The binder, a nanobody, covered a largely nonpolar surface of a bacterial ABM domain-containing protein. This surface ran from a helical stretch through a loop and into a strand, with acidic side chains set among valines, leucines and prolines.

Target sequence: MSTVKSAERHIICEVRGQAAHRARVEELLLELVGPARAEAGCLYYDLYQQSDEPDTFYIVDGWASAEAVAEHAEHPNVTKVVERLLPLLEVPLKVTTSNRVSDPA

Starting binder sequence: QVQLQESGGGLVQPGGSLRLSCAASGFTIRDYAMSWVRQAPGEGREWVSSIVVKDDVKFYAKSVKGRFTIARDNVKNTLYLLMDSLKSDDTAVYYCAKSDPLYFTMYDSWGQGTQVTVSS

Structure prediction before any mutation:
């Protein structure tokens, strides 16, 4: 439904880890996946590693509403993981928000 | 009311040093990510440096690493950028910016900027 699509929020988060900490960065990011997928407003939550730059990861996640995004951002697990992740990164997290333009499959 | 006031810019010769300040009010910088972003004439904004203040975790753009130092004074609620070995390429308006420490939003508040000019 177009009303459902317009309420959705879709996010791409680029995570650029320090080379010495790649495995730990991946481990911490994986700790986000299960709990995020269990949140009521989560449509999908997937972690990717860039093929040509393996210290770089992407989280691609979708949420039913802006409220669902806000609840996720305040989730204790997210806060805990991010606190441990930050000192291992090369640059700050880069977050891009997007709207769905294609119909779901 | 969130306010950010930059100061400390000026004219300096190549190789010189400058210290920028950003006085923050209406919020406590300790709870946020704070950044310096610059814009040269006719150019887009370029990220320079960030600090996640609570954790004292600092980040630098490749172009400034080793020359610039981000710092803060939590008592004065003030962010600093210590700039050494300045080059003509560093000429820009420097902005202080506030971000949510989570990845949801990079910048939600900006100052008015302070001009740094590096010329012979």
């Amino acid at each position: 439904m177009s009303t459902v699509k317009s309420a959705e929020r879709h996010i791409i988060c680029e995570v650029r880890g320090q080379a010495a900490h790649r495995a730990r960065v991946e481990e911490l990011l994986l700790e986000l996946v299960g709990p995020a997928r269990a949140e009521a407003g989560c449509l999908y939550y997937d972690l990717y590693q860039q093929s040509d730059e393996p210290d770089t990861f992407y989280i691609v996640d979708g949420w039913a509403s802006a409220e669902a995004v806000a609840e996720h951002a305040e989730h204790p697990n997210v806060t805990k993981v991010v606190e441990r992740l930050l000192p291992l990164l090369e640059v700050p997290l880069k977050v891009t928000t997007s709207n769905r333009v294609s119909d779901p499959a | 009311q969130v306010q950010l006031q930059e100061s400390g810019g000026g004219l300096v010769q190549p190789g010189g040093s400058l210290r920028l300040s950003c006085a923050a009010s209406g919020f406590t910088i300790r709870d946020y990510a704070m950044s310096w972003v610059r814009q040269a004439p006719g150019e887009g904004r370029e990220w320079v440096s960030s600090i996640v203040v609570k954790d004292d975790v600092k980040f630098y753009a490749k172009s400034v690493k080793g020359r610039f130092t981000i710092a803060r004074d939590n008592v004065k609620n003030t962010l600093y950028l210590l700039m050494d070995s300045l080059k003509s390429d560093d000429t820009a308006v420097y902005y202080c910016a506030k971000s949510d420490p989570l990845y949801f939003t990079m910048y939600d508040s900006w100052g008015q900027g302070t001009q740094v000019t590096v010329s012979s």

All structures and binding effects here were computed, not measured, and may be mistaken. Residues are numbered sequentially along each chain, without an antibody numbering scheme, and every edit was made in the binder.

In the starting design, the binder's second recognition loop (CDR2) lay along target residues E83 to P92, while its third (CDR3) reached target A73 and V95. From the binder's framework, W47 rested against target V91 and P92, and K65 formed a salt bridge with target E90.

## Candidate 1: F59D

In CDR2, F59 lay against target loop residues L89, E90, V91 and P92. With F59D engineered into the binder, the target was predicted to find it a far looser partner. The variant could not be placed reliably on the target. Exchanging a broad ring for a small charged group probably removed nonpolar contact, and may have added repulsion from target E90. The starting design was retained.

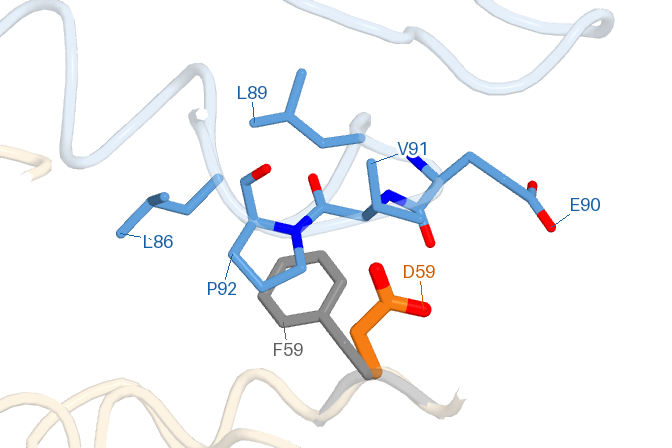
F59D laid onto the earlier design's pose, with the old side chain in gray, the new one in orange, and target L86 and L89 to P92 in blue. The close-ups each come from a single predicted structure, whose polar contacts are dashed; a bond that most other predictions lack is treated as absent in the text.

## Candidate 2: D55E

Binder D55, also in CDR2, held its negative charge close to that of target E83. The D55E variant brought no real gain or loss in predicted binding and was not kept. The longer glutamate made contact with target E83, but the like charges remained neighbors, which may have offset any benefit of the extra reach.

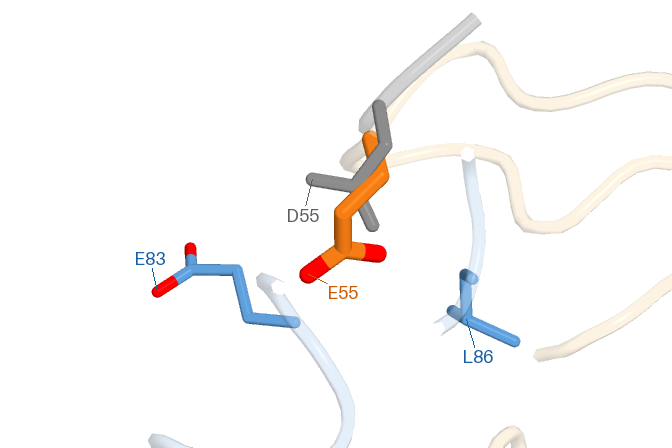
D55E beside target E83 and L86.

## Candidate 3: Y103F

Y103F removed the hydroxyl from a CDR3 tyrosine that touched target V95. The edit left the binder holding the target about as tightly in the prediction, and it was set aside. Phenylalanine kept the contact with target V95 and also met A73, suggesting that the ring did the work here and the hydroxyl contributed little.

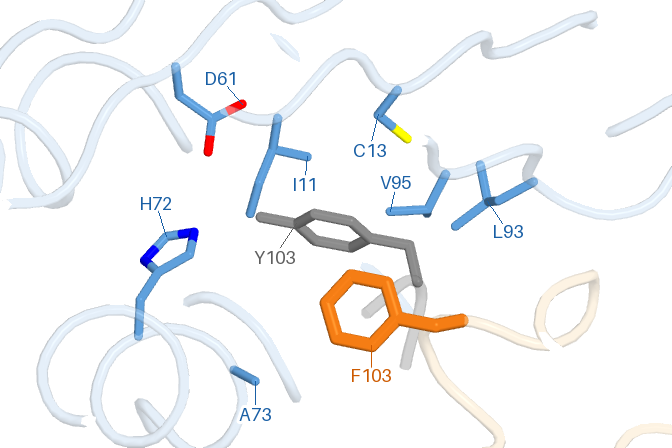
Y103F among target residues including H72, A73, L93 and V95.

## Candidate 4: V52I and F59L

These CDR2 edits replaced V52, which touched target L86, and F59, which covered target L89 to P92. Edited by V52I and F59L, the binder was expected to bind much less strongly. No dependable bound arrangement emerged, so new contacts could not be read. Loss of the ring, crowding by the larger isoleucine, or both could have been responsible. Neither edit was carried forward.

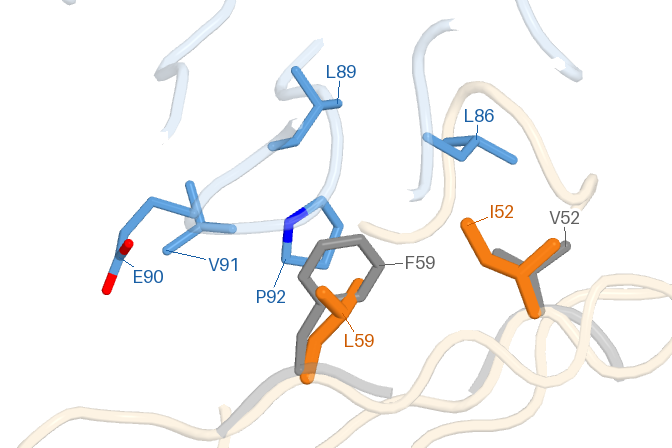
V52I and F59L laid onto the earlier design's pose, with target L86 and L89 to P92.

## Candidate 5: D55L

D55L put an uncharged side chain in place of the aspartate next to target E83. Its effect was a large boost in predicted binding, and this candidate became the best design so far.

Leucine settled against target E83, and binder L102 gained contact with target T79. Meanwhile, binder V52, L102 and Y103 parted from target L86, A73 and V95, respectively. Relief of charge repulsion was the likeliest reason for a gain despite those losses, since glutamate had also reached target E83 but kept the charge and gave no benefit. Leucine can also lie comfortably along the nonpolar stem of a glutamate.

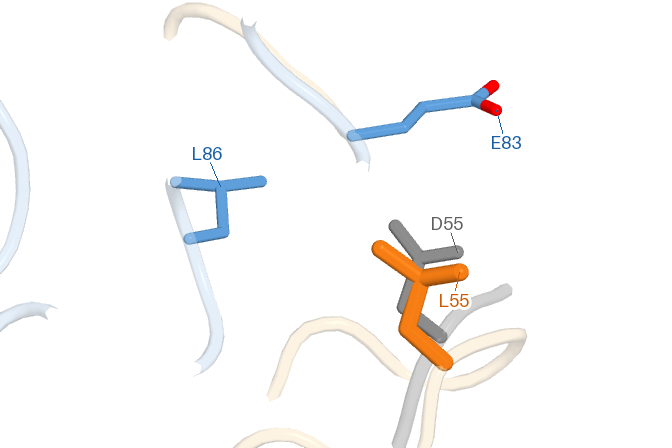
D55L beside target E83 and L86.

## Candidate 6: S50K and L102I

Binder S50 in CDR2 only grazed target P92, while L102 in CDR3 lay against the target helix at T79, V82 and E83. With S50K and L102I built in, the binder was modelled as a looser partner, and both edits were dropped. The lysine reached target P92 and binder Y103 regained target V95, but the isoleucine kept only V82. Placing a charge against a nonpolar surface or covering less of the helix could each have been costly.

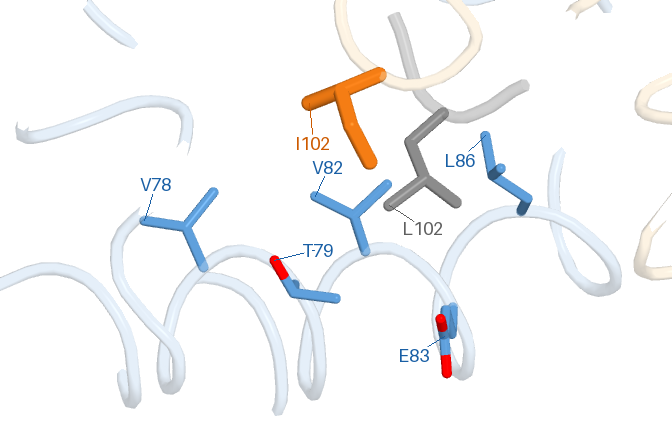
L102I with target V78, T79, V82, E83 and L86.

## Candidate 7: T105G

In CDR3, T105 rested on target strand residues K94 and V95. The T105G variant came out about even in predicted affinity and was not adopted. Glycine made no persistent contact with the target, while binder Y103 picked up target A73 and V95. Either the threonine had contributed little, or the tyrosine's contacts made up for it.

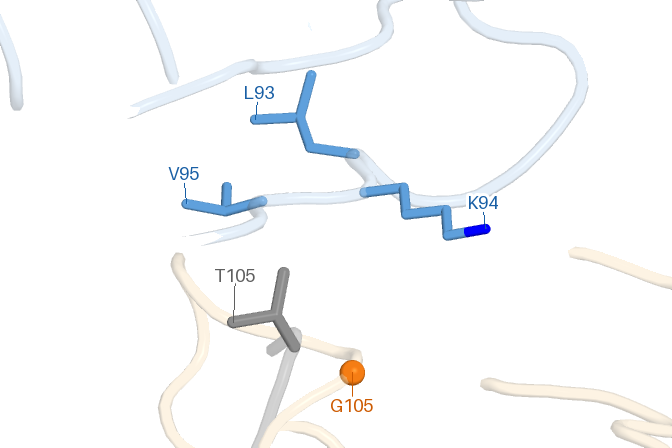
T105G beside target L93, K94 and V95.

## Candidate 8: F104M

F104M replaced a CDR3 phenylalanine that leaned on target P92. By prediction, the edit left the binder holding the target more tightly, and it joined D55L in the best design so far.

Methionine kept the contact with target P92. Binder V52, L102 and Y103 recovered target L86, A73 and V95, respectively, while binder L102 left target T79 and binder T105 eased away from target K94. The slimmer, more flexible side chain may have let the surrounding residues seat better.

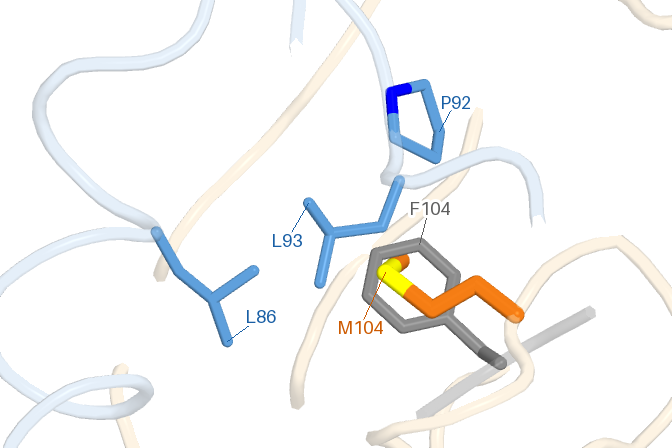
F104M with target L86, P92 and L93.

## Candidate 9: T105R

Binder T105 now only skimmed target P92 to V95. Once edited by T105R, the binder was expected to bind less strongly, so threonine stayed. Arginine came up against target K94, and the nearness of two positive side chains may have outweighed the added contact. Given that glycine had been tolerated, the position seemed more sensitive to added charge or bulk than to loss of its side chain.

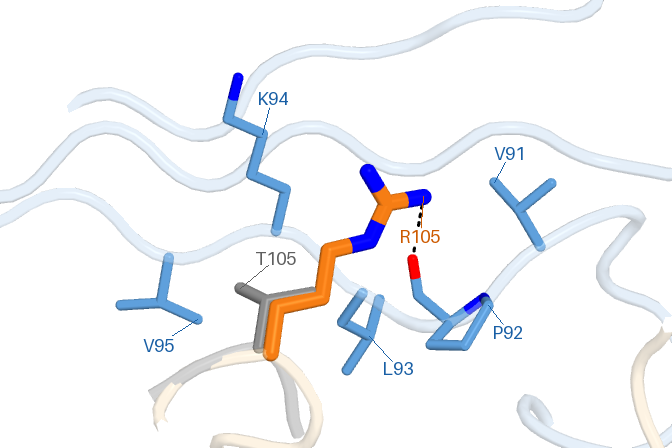
T105R alongside target V91 to V95.

## Candidate 10: L102E and Y103L

In CDR3, L102 touched target A73 and V82, and its neighbor Y103 touched target A73 and V95. What L102E and Y103L did together was sharply reduce predicted binding, and neither was kept.

The glutamate retained target V82 and the leucine retained V95, but both lost A73. Binder T105 gained contact with target K94 and a hydrogen bond to the backbone of target V95, evidently without compensating. A charge on this nonpolar patch and the loss of an aromatic ring were both plausible causes, which this candidate could not separate.

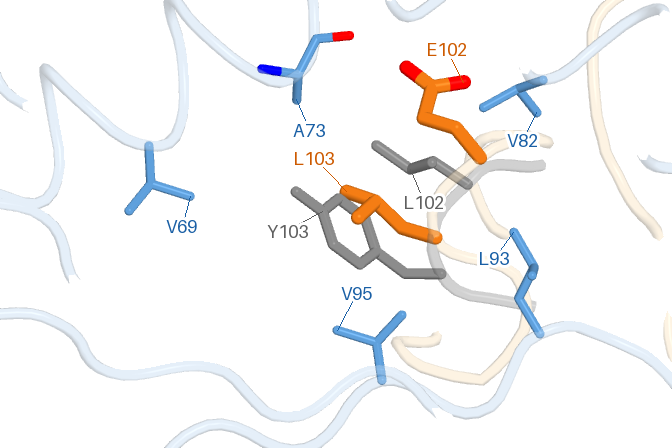
L102E and Y103L with target V69, A73, V82, L93 and V95.

## Candidate 11: F59L

Here F59L alone replaced the ring that spanned target L89 to P92. The target was predicted to find this binder a looser partner, and the edit was discarded.

Leucine held only target P92. Elsewhere, binder V52 lost target L86, binder L102 traded target A73 for T79, and binder T105 met target P92. Nonpolar character alone apparently could not replace the ring's breadth. The setback was milder than in candidate 4, but the parent designs differed, so V52I could not be blamed for the difference.

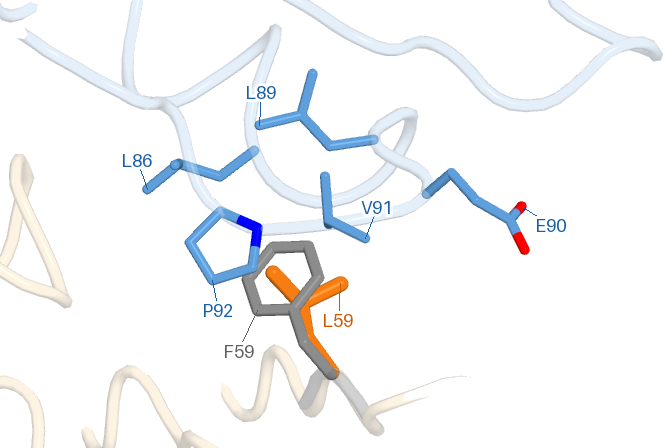
F59L with target L86 and L89 to P92.

## Candidate 12: F59Y and M106Q

Binder F59 covered target L89 to P92, whereas M106 in CDR3 scarcely reached target V95. The variant with F59Y and M106Q was a keeper, computed to bind the target better, and both edits entered the best design so far.

Tyrosine preserved the ring's contacts and added a hydrogen bond to the backbone of target L86. Glutamine formed a hydrogen bond to the backbone of target V95, and binder W47 gained contact with target V91. Pairing polar groups with the target's main chain probably helped, although neither edit could be credited separately.

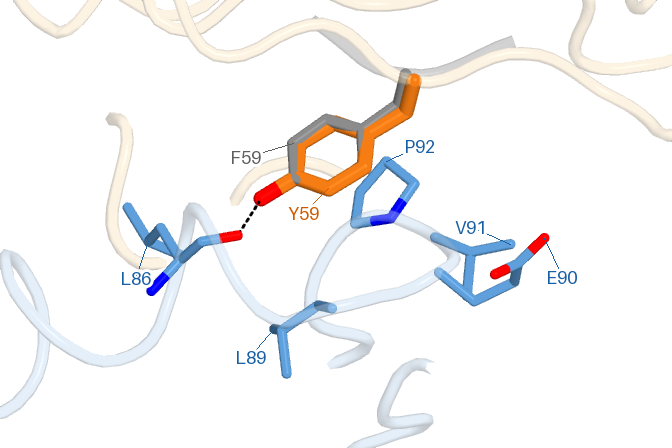
F59Y with target L86 and L89 to P92.

## Candidate 13: Y59L and T105L

Binder Y59 lay across the target loop and bonded to the backbone of target L86, while binder T105 lightly brushed target P92 to V95. Y59L and T105L left the binder less tightly bound in the prediction and were not retained. Binder L59 touched target L89, V91 and P92 but lost E90 and the hydrogen bond, and binder L105 met target P92. Loss of the ring would fit candidate 11, though T105L may also have contributed.

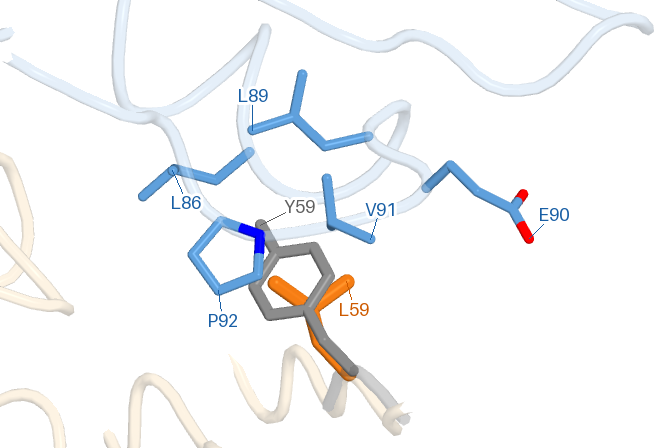
Y59L with target L86 and L89 to P92.

## Candidate 14: Y59S

Y59S put a short hydroxyl-bearing side chain in place of the tyrosine that engaged target L86 and L89 to P92. So edited, the binder was expected to bind far less strongly, and tyrosine was kept. The variant's position on the target was too uncertain to interpret. Serine was presumably too small either to cover the loop or to carry its hydroxyl to the backbone of target L86.

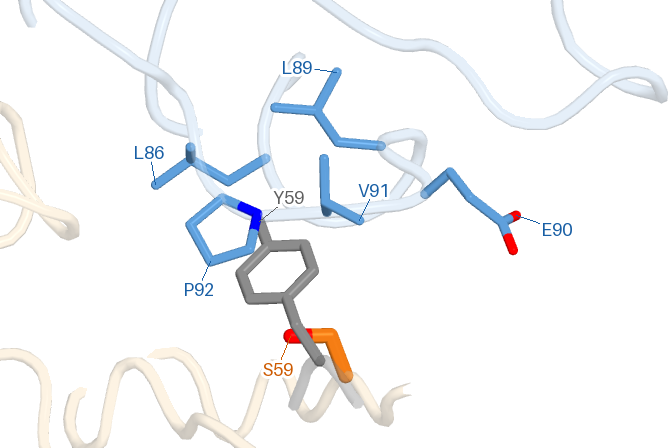
Y59S laid onto the earlier design's pose, with target L86 and L89 to P92.

## Candidate 15: L55W and Q106E

Binder L55 rested against target E83, and binder Q106 bonded to the backbone of target V95. The joint effect of L55W and Q106E was to reduce predicted binding, so both were dropped.

Tryptophan touched target E83 and L86 and formed a hydrogen bond to E83, while the glutamate lost the backbone bond and hardly met target V95. Unlike glutamine, a charged glutamate side chain cannot donate a hydrogen bond, which may explain the decline. A cost from the bulky tryptophan could not be excluded.

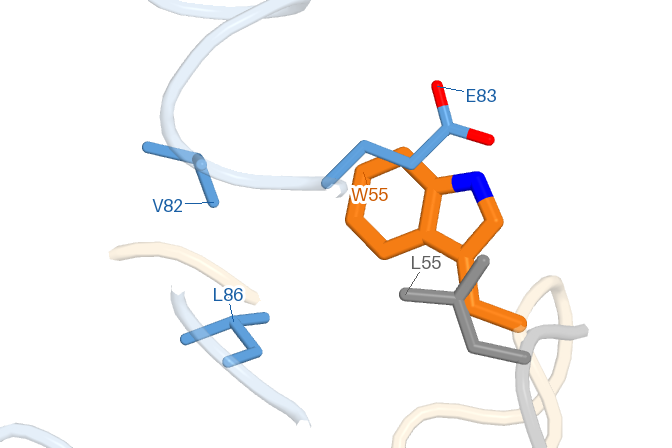
L55W with target V82, E83 and L86.

## Candidate 16: V57Y

In CDR2, V57 sat against target P87. With V57Y engineered in, the binder was modelled as a looser partner, and valine remained. Tyrosine reached target L86 as well as P87, but binder L55 lost target E83. Binder L102 also moved from target A73 to T79, and binder T105 gained a hydrogen bond to the backbone of target L93. The larger ring may have won its contact by displacing useful ones elsewhere.

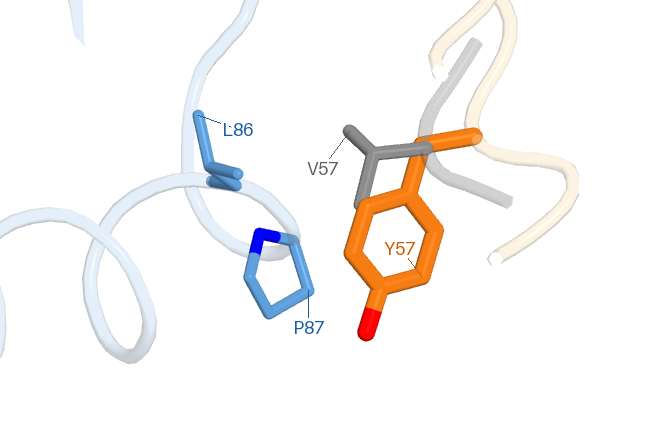
V57Y beside target L86 and P87.

## Candidate 17: Y59V

Y59V substituted a short, branched side chain for the tyrosine that covered target L89 to P92 and bonded to target L86. This variant was one to drop, with far worse predicted binding. It yielded no trustworthy placement from which to read contacts. Valine probably fell well short of spanning the loop, consistent with the milder loss seen when the longer leucine was the only edit.

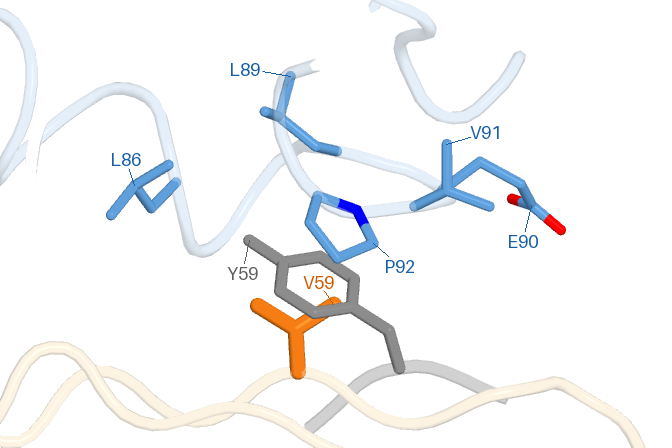
Y59V laid onto the earlier design's pose, with target L86 and L89 to P92.

## The resulting design

The best design overall was candidate 12, which carried D55L, F59Y, F104M and M106Q. It was predicted to bind far better than the starting design, and its interface was modelled with confidence.

Final binder sequence: QVQLQESGGGLVQPGGSLRLSCAASGFTIRDYAMSWVRQAPGEGREWVSSIVVKLDVKYYAKSVKGRFTIARDNVKNTLYLLMDSLKSDDTAVYYCAKSDPLYMTQYDSWGQGTQVTVSS

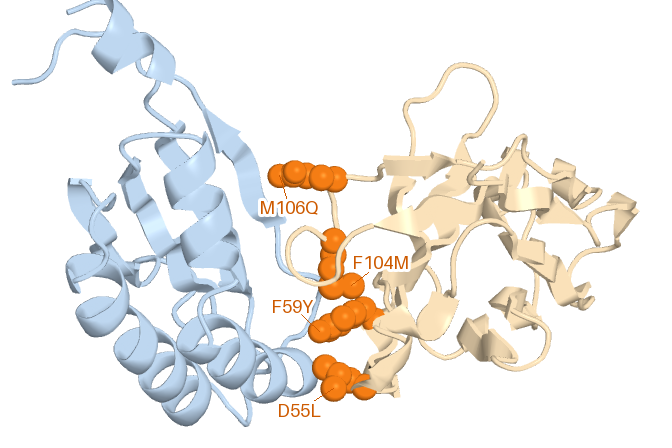
The whole final complex, with the target in pale blue, the binder in pale orange and the side chains that differ from the start as orange spheres.

The predictions favored an aromatic ring at binder position 59 to cover target L89 to P92, and an uncharged leucine at position 55 beside target E83. In CDR3 they preferred methionine to phenylalanine at 104, against target P92. Tyrosine at 59 and glutamine at 106, each bonded to the target backbone, were favored as a pair. Leucine at 102 with tyrosine or phenylalanine at 103 suited the nonpolar patch of target A73, V82 and V95. Binder V52 and V57 completed the interface with framework W47 and K65, although the framework residues were never varied.

The predictions argued against small or nonaromatic side chains at binder position 59, an acid at 55, tyrosine at 57 and arginine at 105. Glutamates at 102 and 106 were also suspect, though each was tried only alongside another edit. Overall, the modelled target favored well-fitted nonpolar side chains and hydrogen bonds to its backbone, with like charges kept away from its E83 and K94.